The starting design is a 116-residue nanobody set against a DNA primase/nucleoside triphosphatase C-terminal domain-containing protein from an unclassified Arthrobacter.

Target sequence: MSAPNHRQFLSECLERVPAKQPGLSDDELYGLYLSWCLLNARKPGPIASLWAAVRQEGYLQQHRGGRTEWPDLCMTGPAAVDYILASRPSLL

Starting binder sequence: QLQLVESGGGLVQAGGSLRLSCTASGSAYPMGWFRQGPGKEREFVAYIRYNDGGTYYADSVKGRFTISRDNAKNTLYLQMNSLKSEDTAVYYCAAFSLSGKDDAVWGKGTRVTVSS

Modelled complex:
């Protein structure tokens, strides 16, 4: 797969929104990327390449408890739908 | 904490219409509509993009349902026209961003029953 996969992922699966708390976490962003790869029958690239691509976009970045969060990003698109439906519901 | 409250469900005859609302307690999170019919798993219905208002629909509702939003009121709408018995379900809104846990943020749901 060529280098444009990260650009396509970012454009299809993320939107900028007014800054919010909590921000989109690294774990959510990576999980979304994996869902997008699965839906498009693509192998995930190296995680470092994903983070490099994300950082080049100039999104607002914050650190909380040793984690990176992205307050001005939210997930969107078919990969986000699958991610949300696959996420574990609260069990009582 | 973010809370989502759905309303507008009820009993309607096939061919009829209903409008659902979902009001969020804060933050302008993107939201979408999902539903769970009797004996079925929860399924996607529609979402609307935050920035450009682009809309996406499940194939089963295209042309009959219209999603819209009012960002000033933190409210998401679903206009349901030409209702069919297979549209009978509990309808949920959900946030498209998880709140730092593995769970999506869901409303409690509003019931729609379509009678023949």
């Amino acid at each position: 797969m060529s280098a444009p996969n990260h650009r396509q992922f970012l454009s299809e699966c993320l939107e900028r929104v007014p800054a919010k708390q909590p921000g989109l976490s690294d774990d959510e962003l990576y999980g979304l990327y994996l869902s997008w790869c699965l839906l498009n029958a693509r192998k995930p690239g190296p995680i470092a390449s994903l983070w490099a691509a994300v950082r080049q976009e100039g999104y607002l970045q914050q650190h909380r408890g040793g984690r990176t969060e992205w307050p001005d990003l939210c997930m969107t698109g078919p990969a986000a739908v699958d991610y949300i439906l696959a996420s574990r519901p609260s069990l009582l | 904490q973010l809370q989502l409250v759905e309303s507008g469900g009820g009993l309607v005859q096939a061919g009829g219409s209903l409008r659902l609302s979902c009001t969020a307690s804060g933050s302008a999170y993107p939201m979408g509509w999902f539903r769970q019919g009797p004996g079925k798993e929860r399924e996607f219905v529609a979402y609307i993009r935050y920035n450009d208002g682009g809309t996406y629909y499940a194939d089963s509702v295209k042309g009959r349902f219209t999603i819209s939003r009012d960002n000033a009121k933190n409210t998401l709408y679903l206009q349901m026209n030409s209702l069919k018995s297979e549209d009978t379900a509990v309808y949920y809104c959900a946030a498209f961003s998880l709140s730092g846990k593995d769970d999506a943020v869901w409303g409690k749901g509003t019931r729609v029953t379509v009678s023949s």

All structures here, and all verdicts on binding, are computed rather than measured.

The binder's framework residues F34, F44 and Y47 lie against target G77, V81 and L85. Around its third binding loop, CDR3, F96 packs among target M75, A80, V81 and I84, while A104 and W106 meet I84 and L98 touches E28. In CDR2, R49, Y50 and N51 follow the target from E15 to P18. Each trial modifies the parent, meaning the best design so far.

Trial 1 substitutes F to Y at position 96, and the predicted association seems to deteriorate sharply. The phenylalanine lies on a hydrophobic patch, whereas the variant has no reliable pose. A likely cost is burying a hydroxyl without a hydrogen-bond partner.

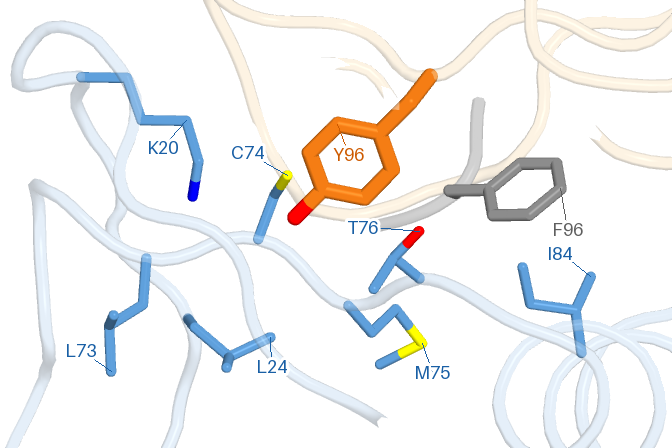
F to Y at position 96 near target M75, T76 and I84, with the old side chain gray, the new one orange and target residues blue. Each close-up shows one of several predicted models, with close polar atoms joined by dashes; only those that persist from model to model count as bonds in the text.

Trial 2 combines R to K at position 49 with A to L at position 104. In silico, affinity falls far below the parent's. R49 originally rests on target E15 and A104 on I84, but the variant cannot be placed with confidence. Lysine keeps the charge with less reach, and leucine may crowd I84; either could be responsible.

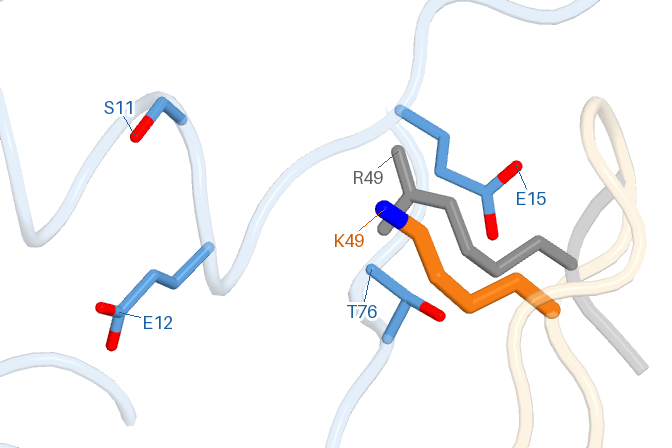
R to K at position 49, beside target E12, E15 and T76.

Trial 3 makes R to N at position 49, L to H at position 98 and D to Q at position 102. My expectation is that binding weakens greatly. The old residues meet target E15, E28 and, faintly, S87, respectively, and no dependable pose emerges for the new ones. Removing a positive charge beside E15 is one possible cause.

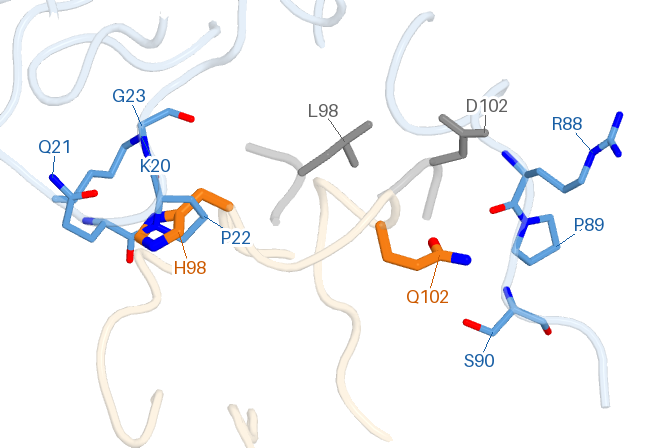
L to H at position 98 and D to Q at position 102, overlaid on the parent's pose near target K20, P22 and R88.

Trial 4 brings G to S at position 54, S to A at position 97 and K to S at position 101. With these substitutions, the modelled association seems to improve. Position 54 still makes no lasting contact, position 97 gives up glancing contacts with target K20, L24, E28 and M75, and position 101 still grazes E28. Elsewhere, binder R49 gains a salt bridge and N51 a hydrogen bond, both to target E15. The benefit may therefore be indirect, and no single substitution can claim it. All three carry forward.

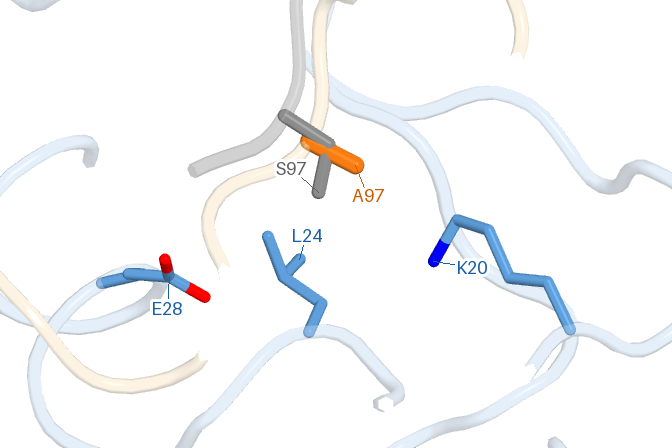
S to A at position 97, with target K20, L24 and E28.

Trial 5 substitutes Y to K at position 47. Computed affinity declines steeply relative to the parent. The tyrosine ring covers target G77 and V81, while the lysine variant finds no convincing pose. A flexible, charged chain probably suits this uncharged surface poorly.

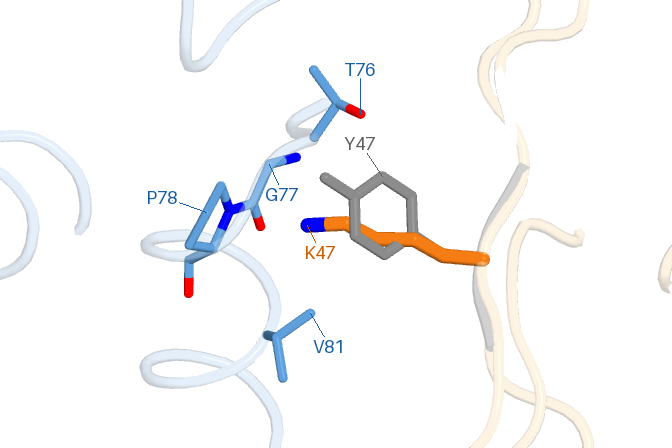
Y to K at position 47, overlaid on the parent's pose beside target G77, P78 and V81.

Trial 6 substitutes D to S at position 103, which I expect leaves binding about unchanged. The aspartate only brushes target S87 and R88, whereas serine hydrogen-bonds to S87. Binder A28 also gains packing against target P18, and P30 against E15 and T76. Added contacts need not add up to an advantage, and the parent stays.

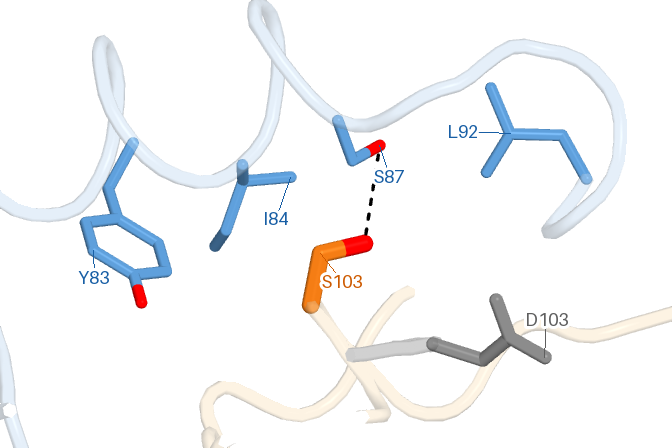
D to S at position 103 near target Y83, I84 and S87, with the parent overlaid on the variant's pose.

Trial 7 pairs Y to Q at position 50 with L to V at position 98, and the predicted association appears much poorer. In the parent, Y50 lies on target V17 and P18, and L98 reaches E28 and Y83. The variant's placement is uncertain. Both substitutions remove nonpolar surface, so lost packing is a reasonable inference.

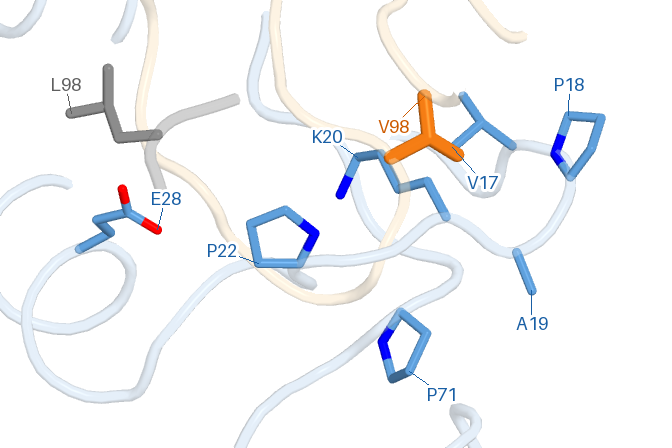
L to V at position 98, overlaid on the parent's pose near target K20, P22 and E28.

Trial 8 repeats F to Y at position 96 on the current parent. In silico, affinity again drops steeply. Here F96 contacts target M75, T76, A80 and I84 and shares a backbone hydrogen bond with M75; tyrosine yields no trustworthy pose. The same result in two backgrounds suggests that this site has little tolerance for the hydroxyl.

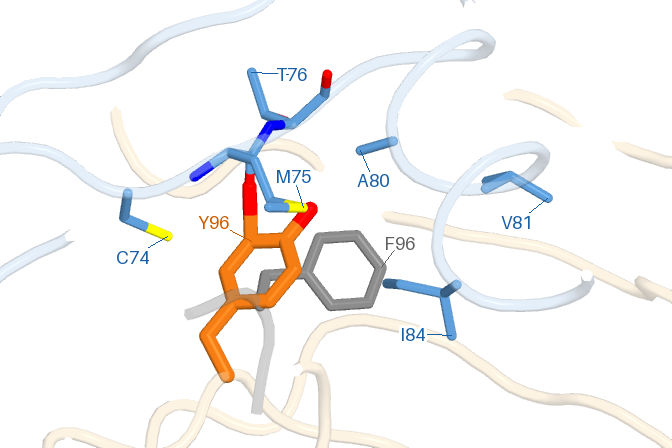
F to Y at position 96, among target M75, A80, V81 and I84.

Trial 9 substitutes Y to H at position 47, and my prediction is that binding strengthens. Where tyrosine rests on target G77 and V81, histidine packs against T76 and hydrogen-bonds to both T76 and the G77 backbone. Binder R49 shifts its packing from target E15 to T76, A97 gains C74, and L98 loses its packing on E28. A compact polar ring seems to suit the polar groups here, and this variant becomes the parent.

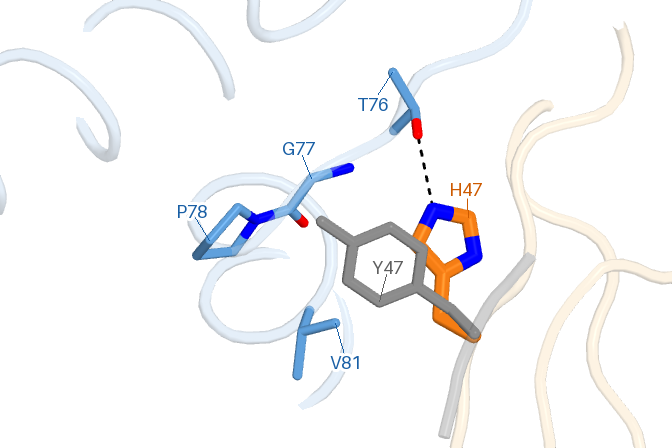
Y to H at position 47, with target T76, G77, P78 and V81.

Trial 10 makes H to Q at position 47, S to N at position 99 and S to Q at position 101. The modelled association seems to deteriorate greatly. Q47 keeps the bond to target G77 but loses histidine's hold on T76. N99 trades a hydrogen bond to target R67 for packing on P22, and position 101 has no stable contact either way. The lost hydrogen bonds may explain the decline, though their effects cannot be separated.

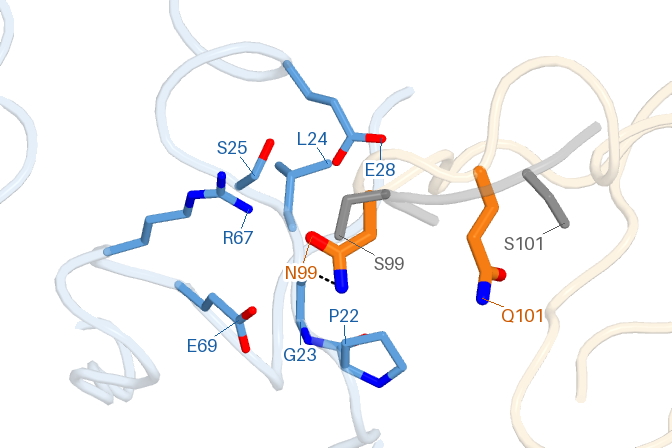
S to N at position 99 and S to Q at position 101, near target P22, E28 and R67.

Trial 11 combines N to W at position 51 with F to L at position 96. Computed affinity is far lower than the parent's. N51 hydrogen-bonds to target E15 and the R16 backbone, F96 covers the hydrophobic patch, and their replacements give no reliable pose. Bulky tryptophan may disrupt those bonds, and leucine may fill the patch less well.

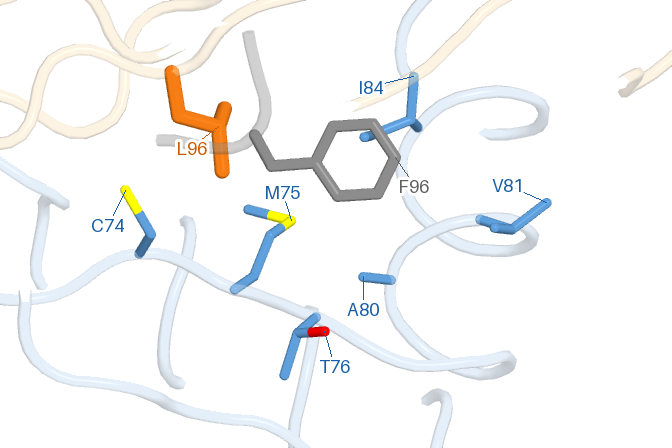
F to L at position 96, overlaid on the parent's pose among target M75, A80 and I84.

Trial 12 substitutes V to L at position 105, and I expect binding to stay much the same. Valine leans on target R88, while leucine merely skims E28. Binder R42 gains contacts with target S87 and P89, and G100 with E28, but H47 loses its bond to G77. These shifts may cancel, and the substitution is not kept.

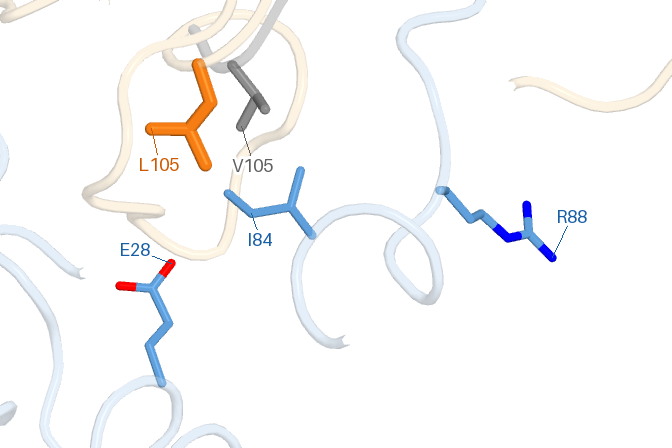
V to L at position 105, with target E28, I84 and R88.

Trial 13 pairs S to G at position 99 with D to E at position 102, and the predicted association seems to improve. Position 99 loses its hydrogen bond to target R67, keeps its backbone bond to E28 and adds one to the G23 backbone. The backbone of binder G100 now engages R67, and R42 meets target L85. Position 102 goes from grazing R88 to no lasting contact. Glycine's flexibility may let the loop settle, although the two substitutions are not tested apart. Both carry forward.

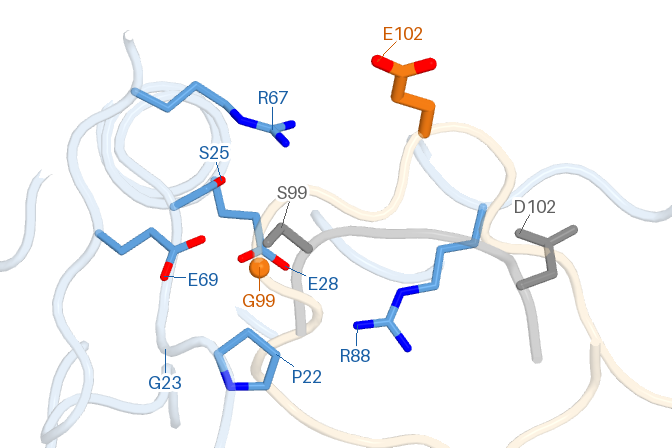
S to G at position 99 and D to E at position 102, near target G23, E28, R67 and R88.

Trial 14 makes Y to S at position 29, Y to D at position 50 and G to S at position 100. In silico, affinity declines sharply. Both tyrosines cover target V17 and P18 in the parent, and G100 bonds to R67; the variant has no dependable placement. Plausible costs include losing both rings, putting a negative charge near E15 and restricting the loop.

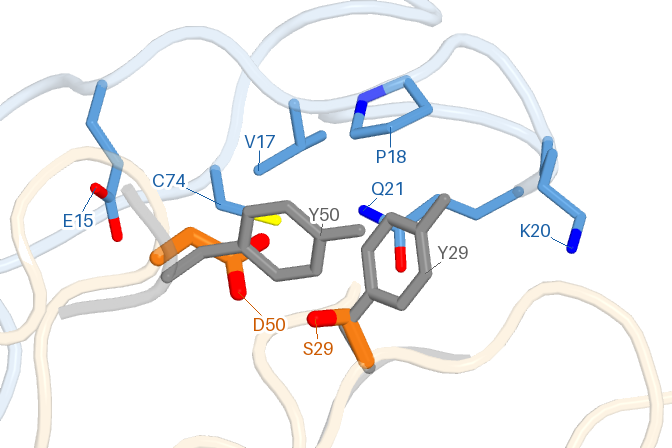
Y to S at position 29 and Y to D at position 50, overlaid on the parent's pose near target E15, V17 and P18.

Trial 15 brings R to N at position 49, N to R at position 51 and L to Y at position 98. My prediction is much weaker binding. The parent holds target E15 through R49's salt bridge and N51's hydrogen bonds, while L98 lies against R88. The variant cannot be confidently positioned, perhaps because both side chains holding E15 are replaced.

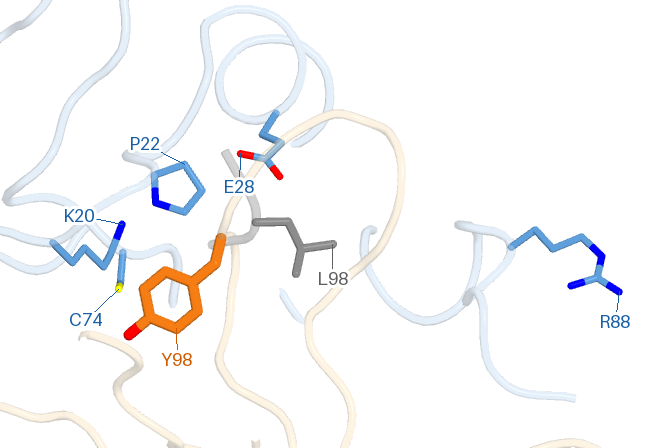
L to Y at position 98, with target P22, E28 and R88.

Trial 16 combines S to Y at position 27 with L to H at position 98, and the modelled association seems to deteriorate. Y27 keeps serine's contact with target K20 and adds Q21. H98, however, only brushes G23 and E28, losing leucine's packing on R88 and backbone bond to E28. Binder A95 and W106 also lose hydrogen bonds to R88, so a looser hold there may outweigh the added contact.

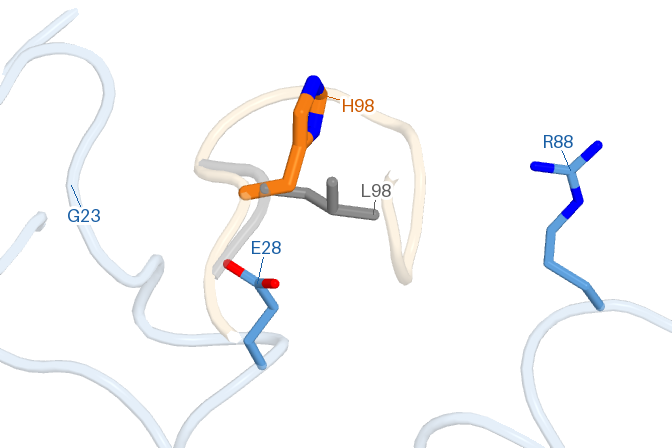
L to H at position 98, beside target G23, E28 and R88.

The best design overall comes from trial 13, with a confidently modelled interface and predicted binding far better than the start's. It carries Y to H at position 47, G to S at 54, S to A at 97, S to G at 99, K to S at 101 and D to E at 102.

Final binder sequence: QLQLVESGGGLVQAGGSLRLSCTASGSAYPMGWFRQGPGKEREFVAHIRYNDGSTYYADSVKGRFTISRDNAKNTLYLQMNSLKSEDTAVYYCAAFALGGSEDAVWGKGTRVTVSS

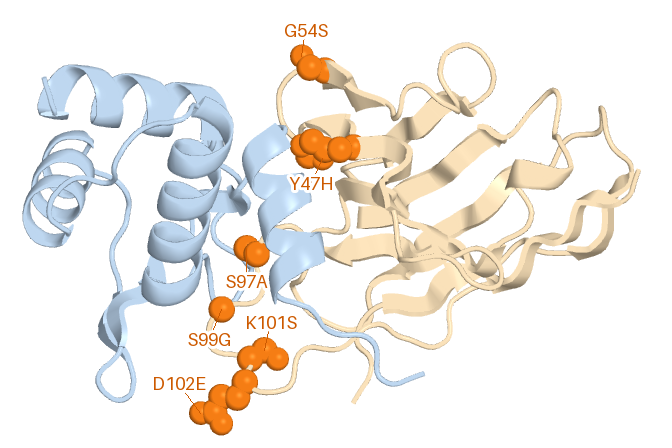
The whole final complex, with the target pale blue, the binder pale orange and side chains that differ from the start as orange spheres.

The predictions favor a binder that covers the target's hydrophobic patch at M75, A80, V81, I84 and L85 with phenylalanine at 96, supported by F34, F44 and W106. Around that core, they favor histidine at 47 for target T76, arginine at 49 and asparagine at 51 for E15, and tyrosines at 29 and 50 over V17 and P18. In CDR3, they favor leucine at 98 against target R88, among small residues at 97, 99 and 100, in a loop whose backbone reaches G23, E28 and R67. Positions 103 and 105 tolerate the substitutions tried.

The clearest things to avoid are tyrosine at 96 and lysine at 47, each tested alone. Replacing R49, Y50, N51 or L98 also looks unfavorable, though that evidence comes only from combined substitutions.